An exposed patch of β-sheet poses a mixed chemical problem for a binder. There are greasy side chains to cover, backbone groups that can take hydrogen bonds, and charged residues around the rim that are already comfortable in water. The site considered here, on 8-oxo-dGTP diphosphatase from Corynebacterium, has all three, and the binder facing it is a helical miniprotein of 64 residues. Every structure and binding outcome that follows is computed rather than measured.

Target sequence: MSNPIRVVGAVFHDGNRFLACRKKPGKPLEGHWEFPGGKIEPGESPEQALAREIREELNLTARVGNKLTTTTYEYDFATIELTTFYCTLISGELRLSDHDATKWVTPAEAMELTWAPADIPAVEKLTPNRKVGSSSLFFDKI

Starting binder: MKEKIIEMIKAHLRYYRKEGSPQPYLRVQIDMFNMRGEMPELKKFSDEEWDEIFTRAKAEVDAE

A model of the two together, with the target as the first chain:
């Protein structure tokens, strides 16, 4: 296995809702929803990288809080290691540079979106829609 | 039209504060982004004018 690409993502939440952003045309994974973020660059901690990406992609300054999860997803030619952190807004005026849509989603609404595959495990942690039932495949078995 | 938008944004901010949102300013800014995308006439405002609408609405509600 080649060395993973280390990526960070921001979880802004409000009650049971969290922020999802859709990648715009001309960007990697165009049309997919994700947590805003990006690659960790040389010399950065994960938290520093996330703060930088939020400024670059959203034009916001945010407090990077506790880690939600770190997960690995293997694409055909690259492995992604995504670390997500809870974030809260400090300041700034929203300006999206990498995304063309954004939405505060409930767990049910999140299930209706097409997520970047590497982000799905983090989404699952945020969507505890466990119901009484014998055969829900994916979420019941996690 | 600007004044009507400011009053609408103030109402959104008051709503999120009443509901106890931990991030009312971000909630309002997402609403503003989506509103601007759904109503082409609002794109006549420059990005700076649009940001000023938020800043003014915030200042007025904060002064209440």
């Amino acid at each position: 296995m080649s060395n993973p690409i280390r990526v960070v993502g921001a979880v802004f939440h409000d009650g049971n809702r969290f922020l999802a952003c859709r990648k715009k045309p001309g960007k990697p994974l165009e049309g997919h929803w994700e947590f805003p973020g990006g690659k960790i660059e040389p010399g950065e901690s994960p938290e520093q990288a996330l703060a930088r990406e939020i400024r670059e992609e959203l034009n916001l300054t945010a407090r990077v809080g506790n880690k939600l999860t770190t997960t690995t997803y293997e694409y055909d030619f690259a492995t992604i290691e995504l670390t997500t952190f809870y974030c809260t807004l400090i300041s700034g005026e929203l300006r999206l540079s990498d995304h063309d849509a954004t939405k505060w989603v409930t767990p049910a609404e999140a299930m209706e979106l097409t997520w970047a595959p590497a982000d799905i495990p983090a989404v699952e942690k945020l969507t505890p829609n466990r119901k009484v039932g014998s055969s829900s495949l994916f979420f019941d078995k996690i | 039209m600007k004044e009507k938008i400011i009053e609408m944004i103030k109402a959104h901010l008051r709503y999120y504060r009443k509901e106890g949102s931990p991030q009312p300013y971000l909630r309002v800014q997402i609403d503003m982004f989506n509103m601007r995308g759904e109503m082409p006439e609002l794109k006549k405002f420059s990005d700076e004018e649009w940001d000023e609408i938020f800043t003014r609405a915030k200042a007025e509600v904060d002064a209440e």

In the starting model, the binder lays its second helix across the target's Phe12, Leu19, Leu89, Leu94 and Trp104. The loop leading into that helix meets the target's Asp14, while the fourth helix faces Glu93 and Arg95 in a target loop. Each variant below makes one mutation in the best design so far and is compared with that design.

For Q23V, the predicted binding verdict is strongly unfavorable. The binder's Gln23, in the loop before the second helix, rests against the target's Phe12 and Thr88 and hydrogen bonds to the backbone of His13 and Leu89. With valine there, no reliable placement of the binder emerges. Valine is short and branches right beside the backbone, so it plausibly cannot reach the surface that glutamine covers. The starting design stays.

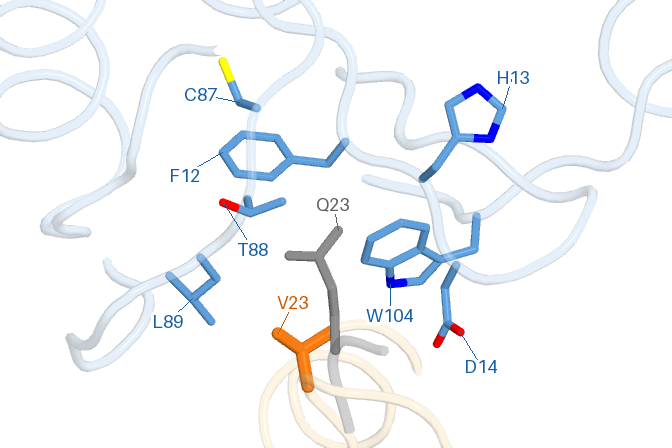
Q23V, with the old side chain in gray, the new one in orange and target residues in blue, including Phe12, His13, Thr88 and Leu89. Only one of the repeated predictions is pictured each time, with dashes for its possible hydrogen bonds; the description keeps to bonds found in a majority of the models.

Next comes M8Y, and predicted binding to the target is enhanced by it. Position 8 lies in the binder's first helix, where neither methionine nor tyrosine keeps up any contact with the target. The only interface change is a lost hydrogen bond between the binder's Asn34 and the backbone of the target's Thr102, so the contacts do not explain the gain. M8Y is carried forward.

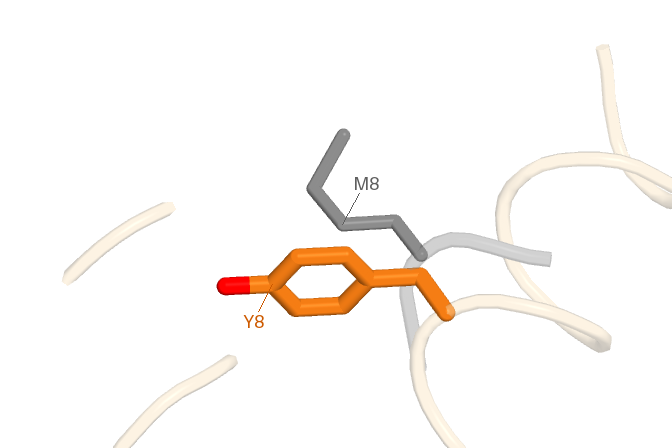
M8Y, with no target residue near enough to be drawn.

L26M versus the best design so far: much weaker predicted binding. Leu26, on the binder's second helix, nestles among the target's Phe12, Leu89 and Trp104. Methionine is also hydrophobic, yet the model can no longer settle on a bound arrangement. This suggests that the cluster is selective about shape, and that a longer, more flexible chain is a poor substitute for leucine's compact fork. Leu26 stays.

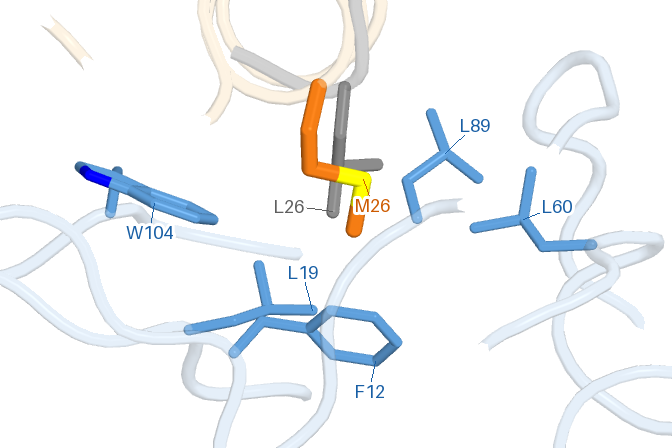
L26M among the target's Phe12, Leu19, Leu60, Leu89 and Trp104.

I30L probably impairs binding, and the predicted loss is large. The binder's Ile30, one turn further along the same helix, touches the target's Leu19, Thr102 and Trp104. Leucine keeps those partners and adds Leu94, while the binder's Phe33 and Asn34 pick up contacts with Thr102. Nothing in these gains accounts for the drop, though isoleucine's branching may simply fit the surface better. The mutation is discarded.

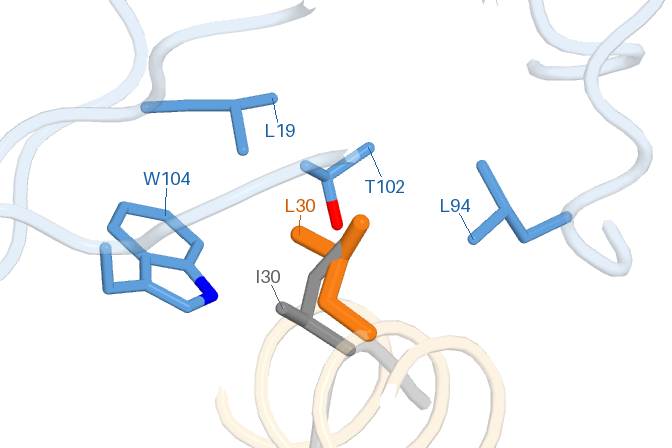
I30L beside the target's Leu19, Leu94, Thr102 and Trp104.

What F54K does, basically, is boost predicted binding. Phe54, on the binder's fourth helix, only grazes the target's Glu93 and has little to offer a carboxylate. Lysine forms a salt bridge with it, a likely source of the benefit. Elsewhere, the binder's Arg27 settles against the target's Asp14, and its Asn34 recovers the hydrogen bond to the Thr102 backbone. The binder's Asp51 also comes close to Glu93, a repulsion that the new positive charge may soften. F54K joins M8Y.

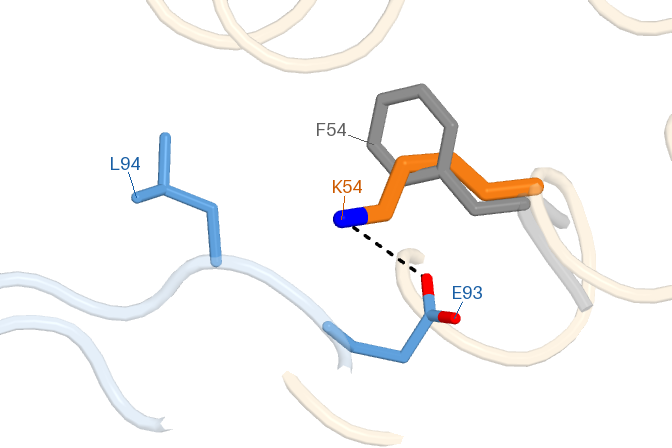
F54K next to the target's Glu93 and Leu94.

The L26I variant is expected to bind the target far less tightly than the best design so far. Where the binder's Leu26 fits against the target's Phe12, Leu89 and Trp104, isoleucine leaves no trustworthy model of the complex. The two side chains have the same atoms and differ in where they branch. Taken with the methionine result, this points to a need for leucine's particular shape, and leucine is retained.

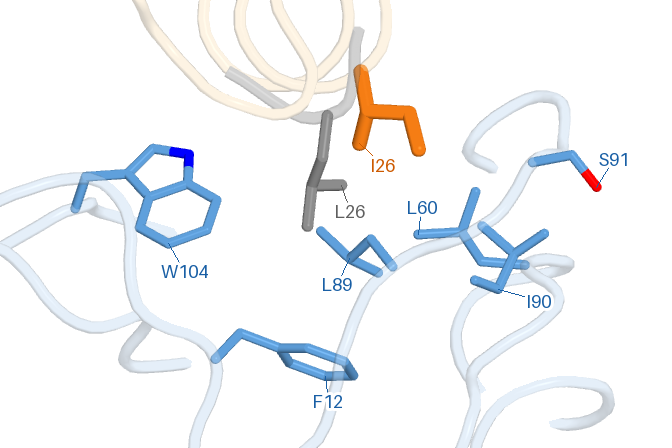
L26I with nearby target residues, including Phe12, Leu60, Leu89 and Trp104.

Looking at D47T, the computed binding verdict is unfavorable. Asp47, on the binder's fourth helix, forms a salt bridge with the target's Arg95. Threonine still leans against the arginine but has no charge to pair with it. The electrostatic attraction therefore seems to be the useful part of this contact, and Asp47 stays.

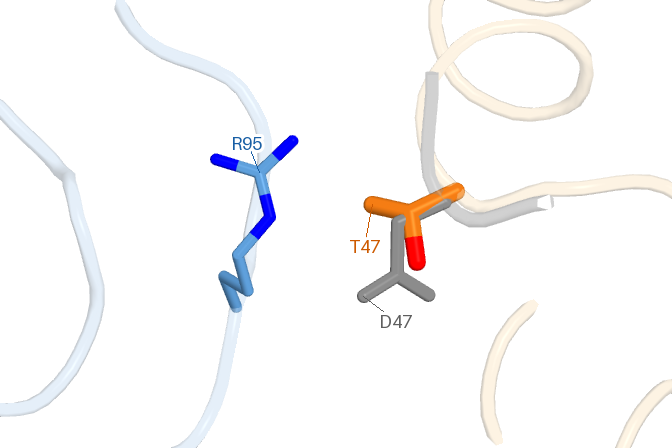
D47T facing the target's Arg95.

Here N34S is examined, and modelled binding is greatly diminished by it. From the binder's second helix, Asn34 hydrogen bonds to the backbone of the target's Thr102, whereas serine hardly reaches that residue. Serine can form hydrogen bonds too, but a backbone group in a strand has little freedom to move toward a shorter partner. Lost reach is the likely trouble, and the mutation is dropped.

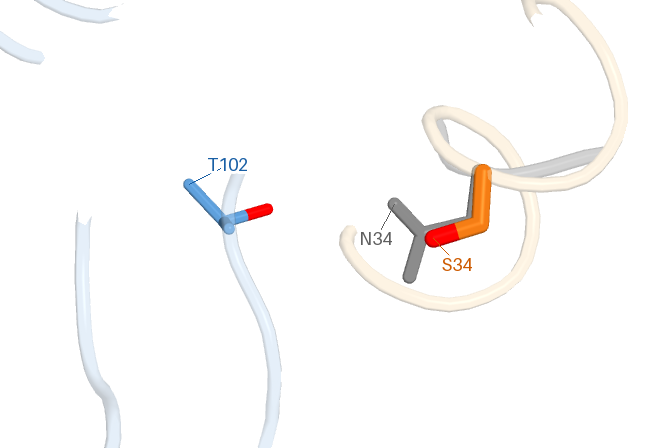
N34S beside the target's Thr102.

S21I against the best design so far: far weaker binding, by prediction. Ser21, in the binder's loop, hydrogen bonds to the target's Asp14, which isoleucine merely brushes. Other contacts disappear too, as the binder's Gln23, Tyr25 and Arg27 lose their packing against the target's Phe12, Leu89 and Asp14, respectively. Replacing a small hydroxyl with a bulky hydrocarbon appears to unsettle the loop and the start of the helix. Ser21 is kept.

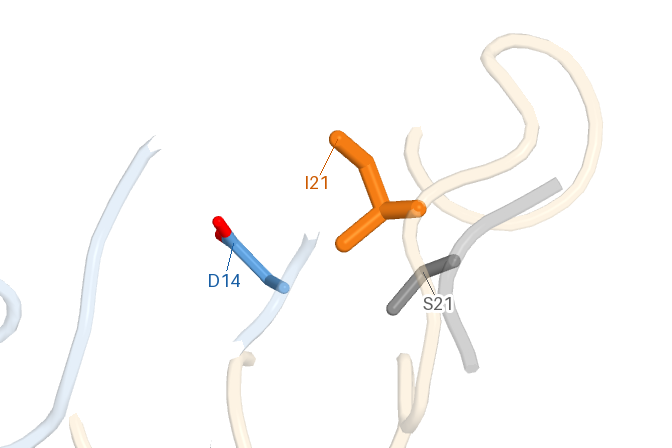
S21I near the target's Asp14.

Y25R is predicted to impair binding severely. Tyr25, early in the binder's second helix, lies against the target's Leu89 and Glu93 and hydrogen bonds to the latter. Arginine keeps the Leu89 contact and makes a salt bridge with Glu93, but that glutamate loses its packing against both this position and the binder's Thr55. An exposed charge pair apparently cannot replace a rigid ring that supplies surface contact and a hydrogen bond together. Tyr25 remains.

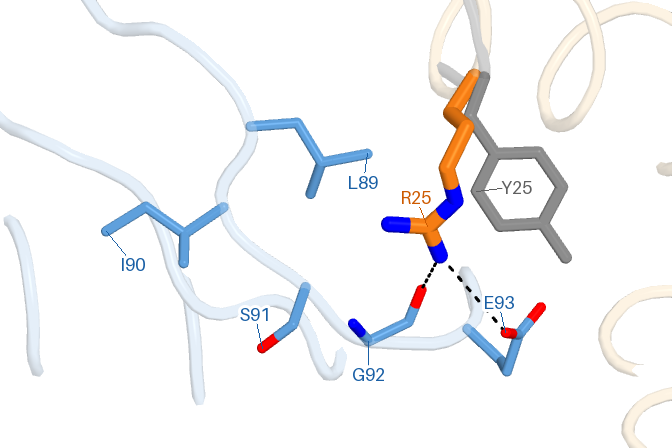
Y25R alongside the target's stretch from Leu89 to Glu93.

In essence, T55H reduces predicted binding. Thr55, on the binder's fourth helix, sits against the target's Glu93, and histidine does the same. The larger ring may be harder to accommodate, but the contacts themselves give no reason for the difference. Threonine stays.

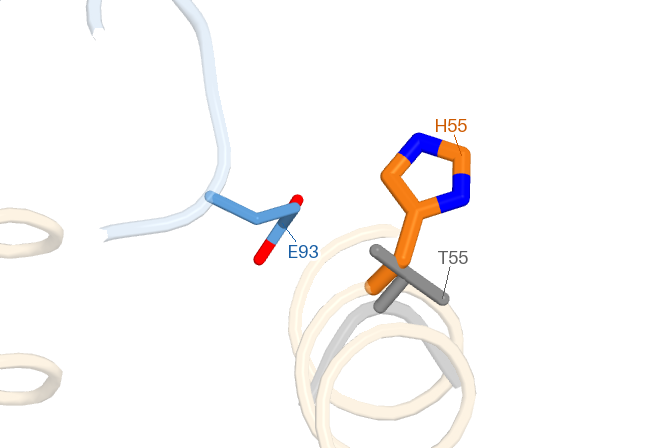
T55H next to the target's Glu93.

The N34L variant should, according to the prediction, bind much less tightly than the best design so far. Leucine is close to asparagine in size but cannot make its hydrogen bond to the target's Thr102 backbone, and it scarcely meets that residue. The binder's Phe33 trades the target's Leu94 for Ala101 and Thr102, while its Gln23 gains contact with Trp104. Serine and leucine together suggest that position 34 needs both reach and polarity, so Asn34 is kept.

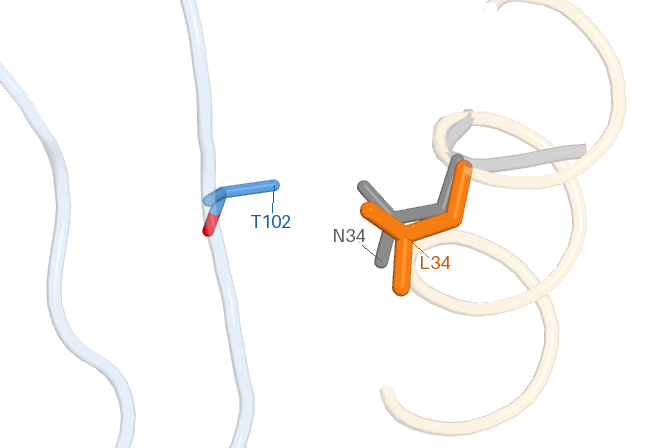
N34L beside the target's Thr102.

For Q29Y, the modelled verdict on binding is sharply unfavorable. Gln29, on the binder's second helix, hydrogen bonds to the backbone of the target's Gly92 and Leu94 and also rests on Leu94. With tyrosine, the binder finds no convincing position on the target. A glutamine amide can donate and accept hydrogen bonds through separate atoms, an arrangement that a bulky phenol probably cannot reproduce against this loop. Gln29 stays.

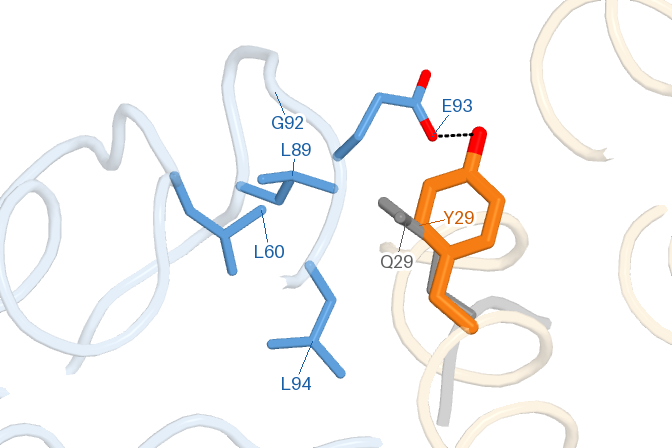
Q29Y among the target's Leu60, Leu89, Gly92, Glu93 and Leu94.

Now consider Q23Y: predicted binding is heavily diminished by it. In the best design so far, the binder's Gln23 touches the target's Phe12 and Thr88 and hydrogen bonds to the backbone of His13, Cys87 and Leu89. Tyrosine lies against Thr88 and Leu89, keeps only the Leu89 hydrogen bond and gives up Phe12. The binder's Leu26 also shifts from Phe12 to Leu94, and its Tyr25 and Arg27 lose packing against Leu89 and Asp14, respectively. The ring seems too bulky to fit without displacing its neighbors, and it is not adopted.

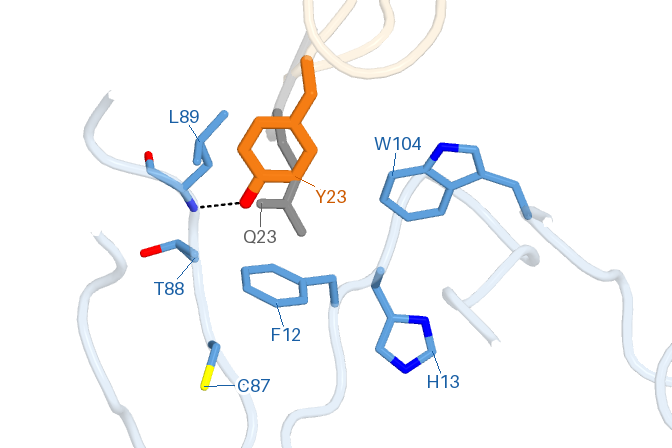
Q23Y with the target's Phe12, His13, Cys87, Thr88, Leu89 and Trp104.

Q23M versus the best design so far: stronger predicted binding. Methionine gives up all of glutamine's hydrogen bonds to the target backbone, but it keeps the contacts with Phe12 and Thr88 and adds Trp104. Alongside valine and tyrosine, this suggests that the position chiefly needs a long, unbranched, flexible side chain. Methionine's sulfur-containing chain suits aromatic neighbors and costs less to remove from water than an amide, which may outweigh the missing bonds. Q23M is carried forward with M8Y and F54K.

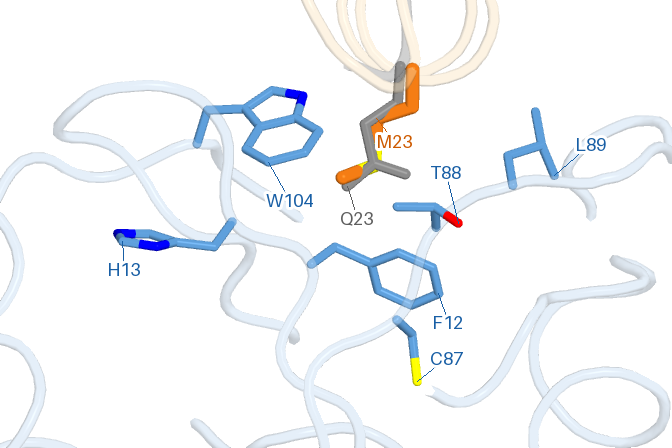
Q23M with the target's Phe12, His13, Cys87, Thr88, Leu89 and Trp104.

R27N probably impairs binding, by a wide computed margin. Arg27, on the binder's second helix, lies against the target's Trp104 and Asp14 and forms a salt bridge with Asp14, despite sitting near the target's positively charged Arg17. Asparagine removes that repulsion, still touches Trp104 and hydrogen bonds to all three residues. Meanwhile, the binder's Met23 gains contact with the target's Leu89 as Tyr25 loses it, and its Gln29 picks up Glu93. The neutral hydrogen bonds seem a poor exchange for arginine's charge and length, so Arg27 stays.

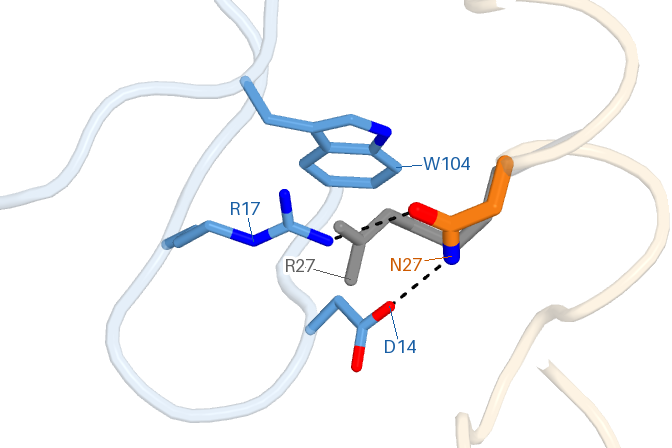
R27N among the target's Asp14, Arg17 and Trp104.

The best design overall carries M8Y, Q23M and F54K. It is predicted to bind far better than the starting design, and its interface is modelled with confidence.

Final binder: MKEKIIEYIKAHLRYYRKEGSPMPYLRVQIDMFNMRGEMPELKKFSDEEWDEIKTRAKAEVDAE

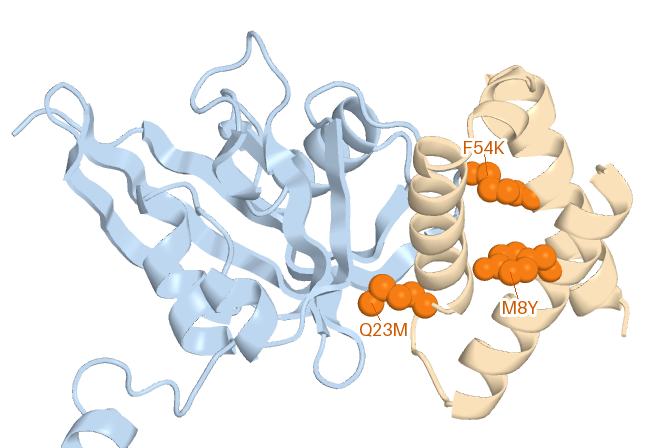
The whole final complex, with the target in pale blue, the binder in pale orange and the side chains changed by M8Y, Q23M and F54K as orange spheres.

The predictions favor a binder that covers this target's hydrophobic patch with closely matched shapes. On the binder, that means leucine at 26 against the target's Phe12, Leu89 and Trp104, isoleucine at 30 against Leu19, Thr102 and Trp104, and a slender, flexible chain at 23, with methionine the best of those tried. The binder's Phe33 extends the cover to Leu94 and Leu96, though no variant tests it. Away from the interface, tyrosine at 8 is favored for reasons that remain unclear.

Around that core, the predictions favor polar groups with suitable reach: the binder's Ser21 for the target's Asp14, its Gln29 for the Gly92 and Leu94 backbone, and its Asn34 for the Thr102 backbone. They also favor opposite charges along the rim, pairing the binder's Arg27, Asp47 and Lys54 with the target's Asp14, Arg95 and Glu93, respectively, while the binder's Tyr25 and Thr55 rest against Glu93. They argue against neutralizing the salt bridges at 27 and 47, putting rings at 23, 29 or 55, trading the ring at 25 for a charge, placing hydrocarbon side chains at 21 or 34, and treating similar hydrophobic residues as interchangeable at 26 and 30.